Interviewer: The target is a putative thioredoxin from Arabidopsis, 109829-109566.

Target sequence: MFPVMVMFTARWCGPCRDMIPILNKMDSEYKNEFKFYTVNFDTEIRFTERFDISYLPTTLVFKGGEQMAKVTGADPKKLRELVKKYI

Starting minibinder: MSEEAERFAREFVEAIRERFPEDLAEIAEEVAREFSDLPLDELANKLEEKFRERVGDDADEIMDRVLIIMIYFRLPRVSQ

This is the structural model for those sequences.
Amino acid sequence: MFPVMVMFTARWCGPCRDMIPILNKMDSEYKNEFKFYTVNFDTEIRFTERFDISYLPTTLVFKGGEQMAKVTGADPKKLRELVKKYI
Amino acid sequence: MSEEAERFAREFVEAIRERFPEDLAEIAEEVAREFSDLPLDELANKLEEKFRERVGDDADEIMDRVLIIMIYFRLPRVSQ
Repeated sequence: MFPVMVMFTARWCGPCRDMIPILNKMDSEYKNEFKFYTVNFDTEIRFTERFDISYLPTTLVFKGGEQMAKVTGADPKKLRELVKKYI
Repeated sequence: MSEEAERFAREFVEAIRERFPEDLAEIAEEVAREFSDLPLDELANKLEEKFRERVGDDADEIMDRVLIIMIYFRLPRVSQ
């Protein structure tokens, strides 16, 4: 299973929307090494509560089923560093 | 059951079997096949319910890991 990056988002979250094209670019760039997902904060309550998401966007990185990082806020540079670190 | 649901059930269960005891994998297979048309959130709730019946409070830690596997195999990637 590839490492994954999961960004929690919502339609009302402007910074989240700004991050989507950036995630799409990374997904294309790393498609055989890393996978990128968004999860809707308002509708996926089980996931939002389970991972203790209280700020948007919040991005989790998982490798081998284990959470390796949690980044609050829109920080494309940090996300790219994490992809390179856990690839 | 649809081809997509069948693929999810097979791949998800295989990933569970690689990481958890066989009895949890059997539960995962039952839930994935029986409830394949539920929204992701409801499917996760059903799975946790069944795991908790088997292992009690250990289900909490197990579900942390299982939820990411569900995202991996069930949700489309961000570019989709």

Designer: All structures and changes in binding described here are computed, not measured.

Interviewer: What does L67I do to the binder?

Designer: Predicted binding is sharply reduced. L67, in the binder's fourth helix, lies against the target's F47, R50 and F51, and with isoleucine the model finds no reliable docked arrangement. Isoleucine branches closer to the backbone, so I infer that shape matters here as well as hydrophobicity.

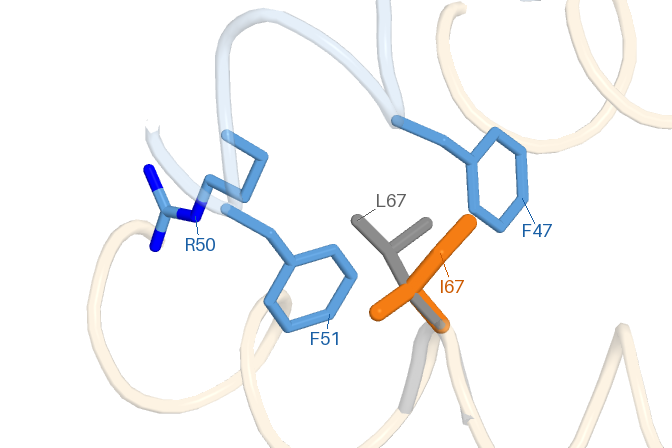
L67I overlaid on the earlier pose by target F47, R50 and F51, with the old side chain gray, the new one orange and target residues blue. In every panel, a dashed line is a polar contact in that particular model; the text counts only contacts that most of the models share.

Interviewer: And M70L, in the same helix?

Designer: It brings a large improvement in predicted binding and becomes the running best. M70 has no consistent target contact, and leucine only grazes the target's F47. Elsewhere, binder L40, D41 and D64 gain contacts with target E44, the I45 backbone and F51, respectively. The less flexible leucine may help indirectly by settling the binder's helices.

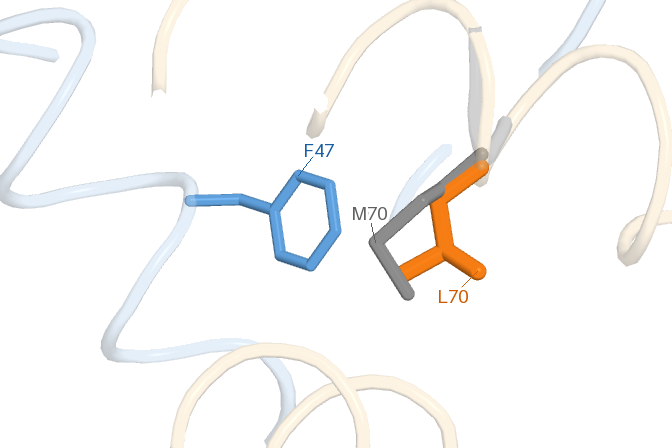
M70L beside target F47.

Interviewer: With L70 in place, what about R19E?

Designer: Predicted binding is essentially unchanged, so R19 stays. This first-helix arginine just brushes the target's M1, and glutamate makes no lasting contact. Tolerating a charge reversal suggests the position contributes little.

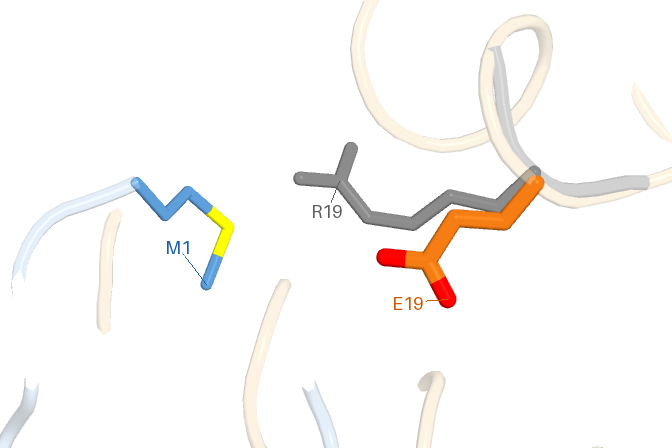
R19E near target M1.

Interviewer: How do L40P and I68L fare together?

Designer: The pair greatly reduces predicted binding. In the running best, third-helix L40 rests on the target's E44 and F47, and fourth-helix I68 on its F62. The variant has no dependable pose. Proline lacks the backbone hydrogen used in helical bonding and could disturb the helix, but either substitution might be responsible.

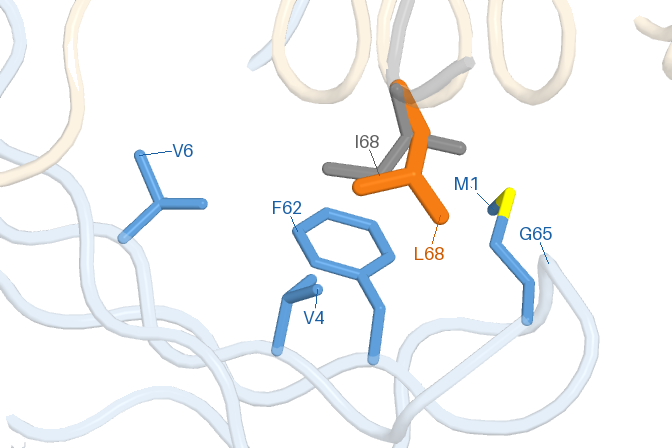
I68L among target M1, V4, V6, F62 and G65.

Interviewer: What happens with R19S and I68Y?

Designer: Predicted binding holds about level, and neither is kept. Serine gives up the faint touch on target M1. Tyrosine retains the contact with target F62 and also reaches M1, V4 and G65, while binder E48 loses a salt bridge to target R50. There seems to be room for a ring at 68, but wider contact brings this pair no net gain.

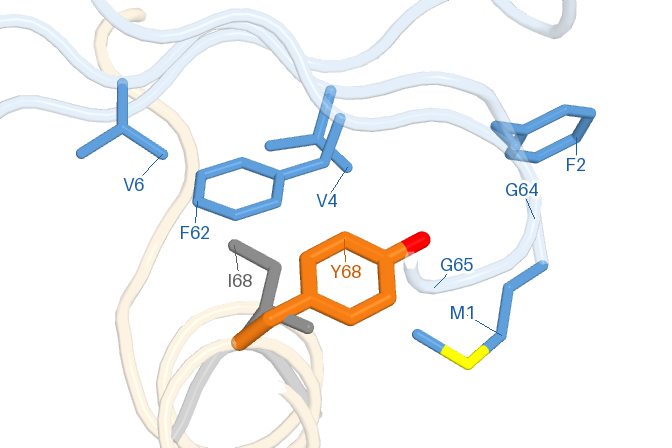
I68Y among target M1, F2, V4, V6, F62, G64 and G65.

Interviewer: What about L40T alone?

Designer: Predicted binding is much reduced. Threonine still meets the target's F47 but loses E44, and among other shifts, binder A44 comes away from F47. A short, polar side chain probably supports this aromatic patch less well than leucine.

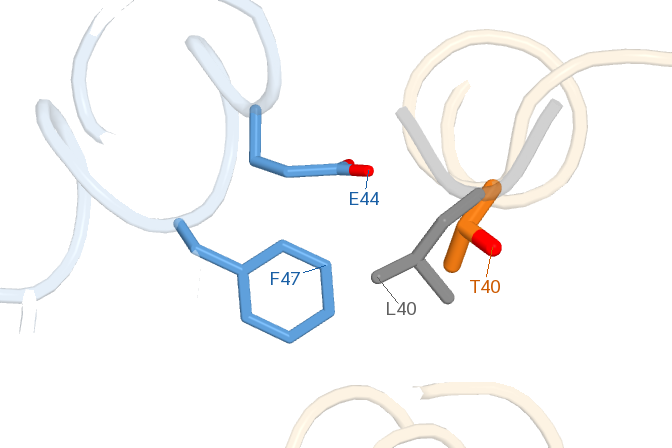
L40T beside target E44 and F47.

Interviewer: And V78R, in the binder's tail?

Designer: That causes a large reduction in predicted binding. V78 nestles against the target's L23, D27 and F36, with a backbone hydrogen bond to F36. Arginine keeps that bond and the D27 contact but loses the packing on L23 and F36, and binder S79 loses its hydrogen bond to target N24. The site appears to prefer a compact hydrophobe, despite the nearby acid.

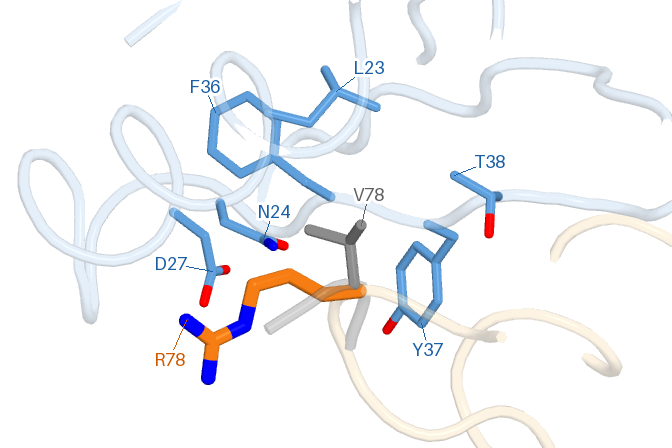
V78R among target L23, N24, D27, F36, Y37 and T38.

Interviewer: Staying in the tail, what do L75A and R77L do?

Designer: Together they reduce predicted binding heavily. Both positions still touch the target's Y37, but leucine at 77 gives up arginine's contact with target K35 and its salt bridge to D27. Losing that charge pair is a plausible cause, though the smaller side chain at 75 and contact changes along the fourth helix may also count.

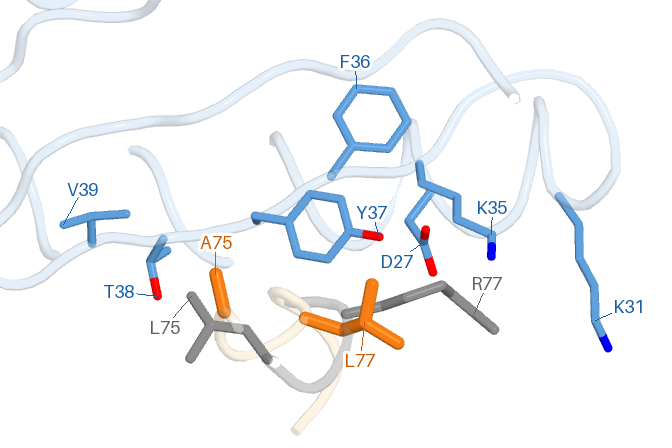
R77L and L75A with target D27, K31, K35, F36, Y37, T38 and V39.

Interviewer: Back in the fourth helix, how does M63H do?

Designer: Predicted binding is severely reduced. M63 only skims the target's R50, yet histidine leaves the complex without a trustworthy pose. So light a contact doesn't explain the result. A polar ring may fit poorly within the binder itself.

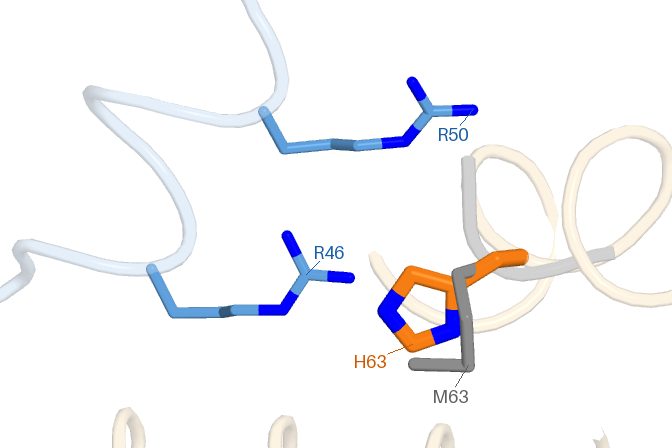
M63H near target R46 and R50.

Interviewer: And F73M?

Designer: Here too, predicted binding is greatly reduced. Binder F73 has only a glancing contact with target M1, but the methionine variant cannot be placed with confidence. The contacts offer little explanation, although the ring might support the end of the fourth helix.

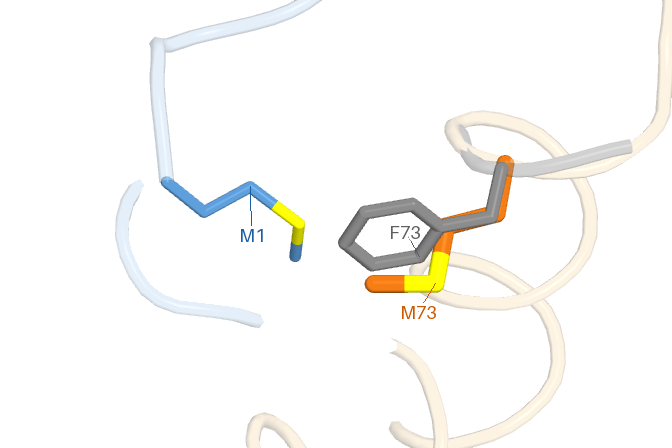
F73M near target M1.

Interviewer: What comes of combining L40F and V78T?

Designer: A steep reduction in predicted binding, with no convincing pose. Phenylalanine adds bulk where leucine meets target E44 and F47. Threonine resembles valine in shape but brings a hydroxyl to the site by target L23 and F36. Either could hurt, and the pair cannot tell us which does.

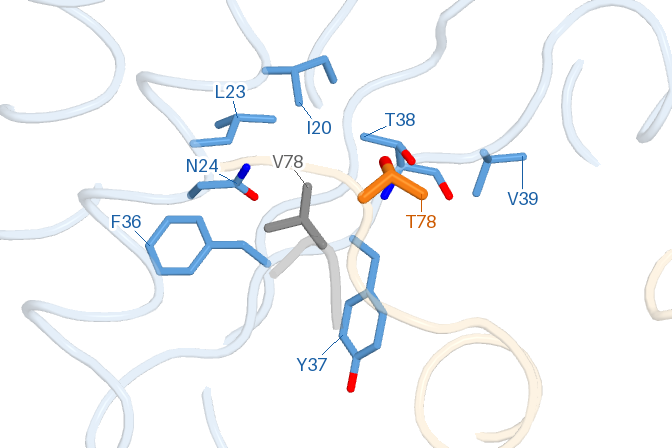
V78T overlaid on the earlier pose among target I20, L23, N24, F36, Y37, T38 and V39.

Interviewer: What does D41N do in the third helix?

Designer: Predicted binding is improved, making this the running best. D41 hydrogen-bonds to the backbone of target I45 and R46, but its negative charge sits close to the target's E44. Asparagine preserves those bonds without the charge, and binder A44 gains contact with R46. Relief of repulsion is the likely reason.

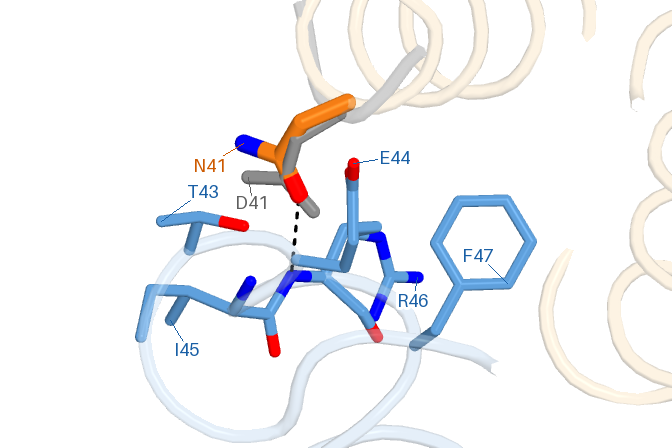
D41N beside target T43, E44, I45, R46 and F47.

Interviewer: Carrying L70 and N41 forward, what about I71V?

Designer: It leaves predicted binding far reduced. I71, in the fourth helix, reaches the target's V6, Y37 and F47. Valine, one carbon smaller, keeps both aromatic contacts but falls short of V6. That probably leaves a gap in a hydrophobic part of the interface.

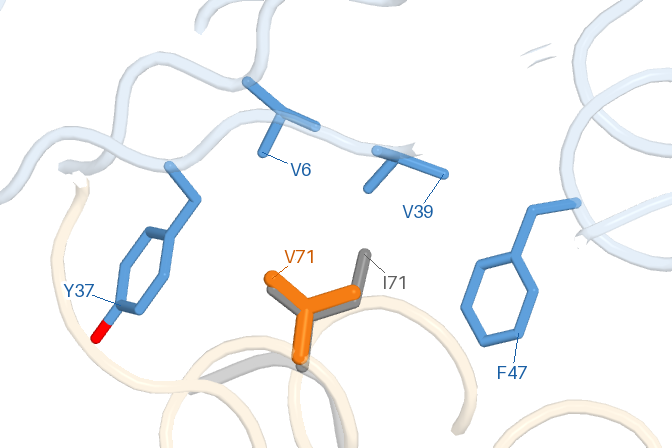
I71V among target V6, Y37, V39 and F47.

Interviewer: And A44P with R77A?

Designer: Predicted binding is strongly reduced. Binder A44 sits against target R46 and F47, while R77 lies on target K35 and Y37 and pairs with D27. No credible pose emerges for the variant. Proline could distort the third helix, and alanine cannot form the salt bridge, but their effects are not separable.

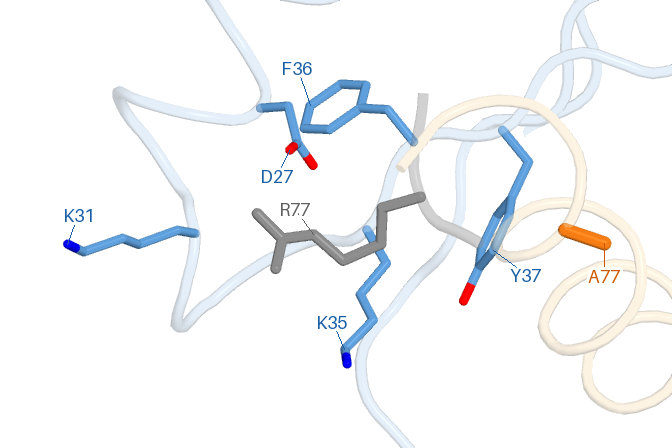
R77A overlaid on the earlier pose by target D27, K31, K35, F36 and Y37.

Interviewer: How about M63L together with D64N?

Designer: This variant improves predicted binding and takes over as the running best. Leucine touches target R50 as methionine does. Asparagine keeps aspartate's packing on target R50 and F51 but gives up the salt bridge to R50, so the contacts don't account for the gain. Leucine might steady the helix, or a neutral amide might sit more comfortably beside F51, but neither substitution is tested alone.

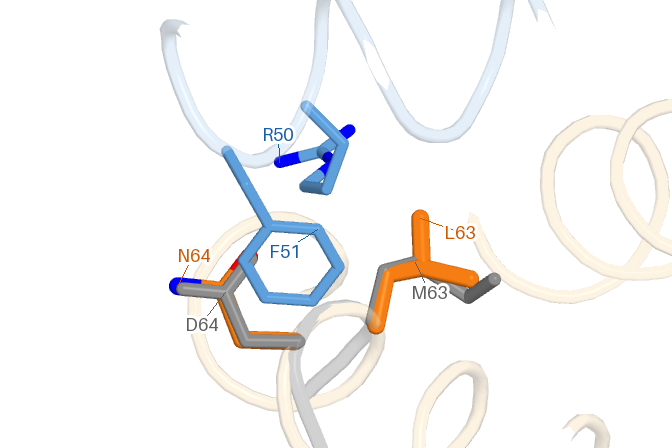
D64N and M63L beside target R50 and F51.

Interviewer: On that background, what does R19K do?

Designer: There is no appreciable change in predicted binding, and arginine is retained. Lysine trades a marginal touch on target M1 for one on target G64. As with glutamate and serine, the result fits a position at the fringe of the interface.

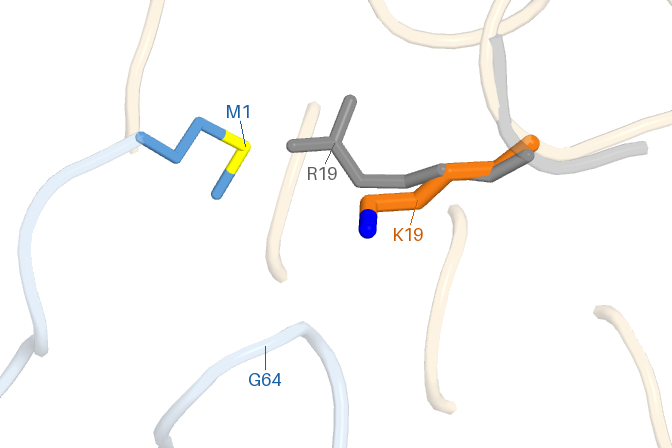
R19K near target M1 and G64.

Interviewer: What about I68L with Y72W?

Designer: They reduce predicted binding by a wide margin, so neither is kept. In the running best, I68 contacts target F51 and F62. Y72 lies against target M1, F2, V4 and K35, and its hydroxyl bonds to the F2 backbone. The variant has no well-defined pose. Tryptophan is bulkier and lacks that hydroxyl, but I68L also appears in an earlier pair that fares badly, so either may be to blame.

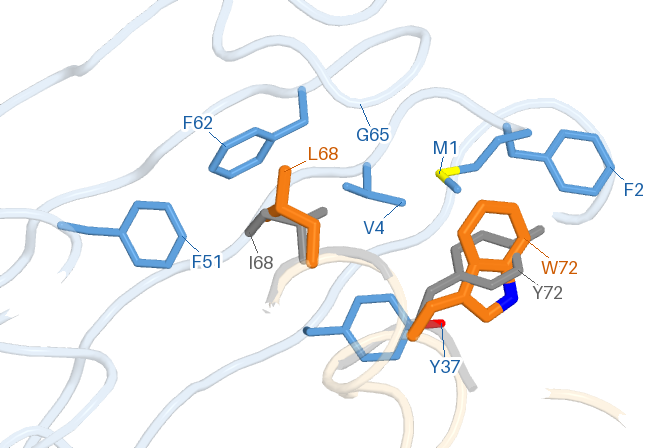
Y72W and I68L among target M1, F2, V4, Y37, F51, F62 and G65.

Interviewer: Which design is best overall?

Designer: The one carrying M70L, D41N, M63L and D64N. Its predicted binding is greatly improved over the start, and its interface is modelled with confidence.

Final sequence: MSEEAERFAREFVEAIRERFPEDLAEIAEEVAREFSDLPLNELANKLEEKFRERVGDDADEILNRVLIILIYFRLPRVSQ

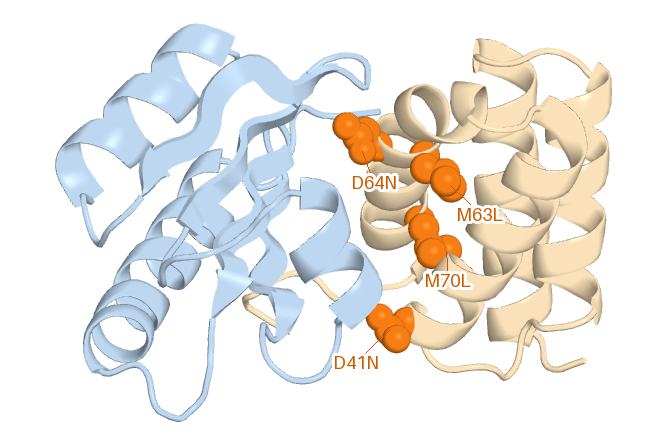
The whole final complex, with the target pale blue, the binder pale orange and side chains that differ from the start as orange spheres.

Interviewer: So what does this target want from a binder?

Designer: The predictions favor closely fitted hydrophobic side chains around the target's F47, F51, V6 and Y37: leucine at binder positions 40 and 67, and isoleucine at 71. Leucine is also favored at 70, although it has little direct contact. In the tail, they favor valine at 78, against target L23 and F36. Binder Y72, bonded to the target's F2 backbone, and R77, paired with its D27, look worth keeping, though each is changed only alongside another substitution.

Beside the target's E44, the predictions prefer a neutral hydrogen-bonding residue at 41 to an acid. Near its R50, they favor L63 and N64 as a pair, with binder E48 and D60 supplying salt bridges. Position 19 is permissive.

They argue against shortening 71, branching 67 near the backbone, or putting threonine at 40 or arginine at 78, and more tentatively against proline in the third helix. Light contact does not make a position free to change, since histidine at 63 and methionine at 73 both carry a large predicted cost.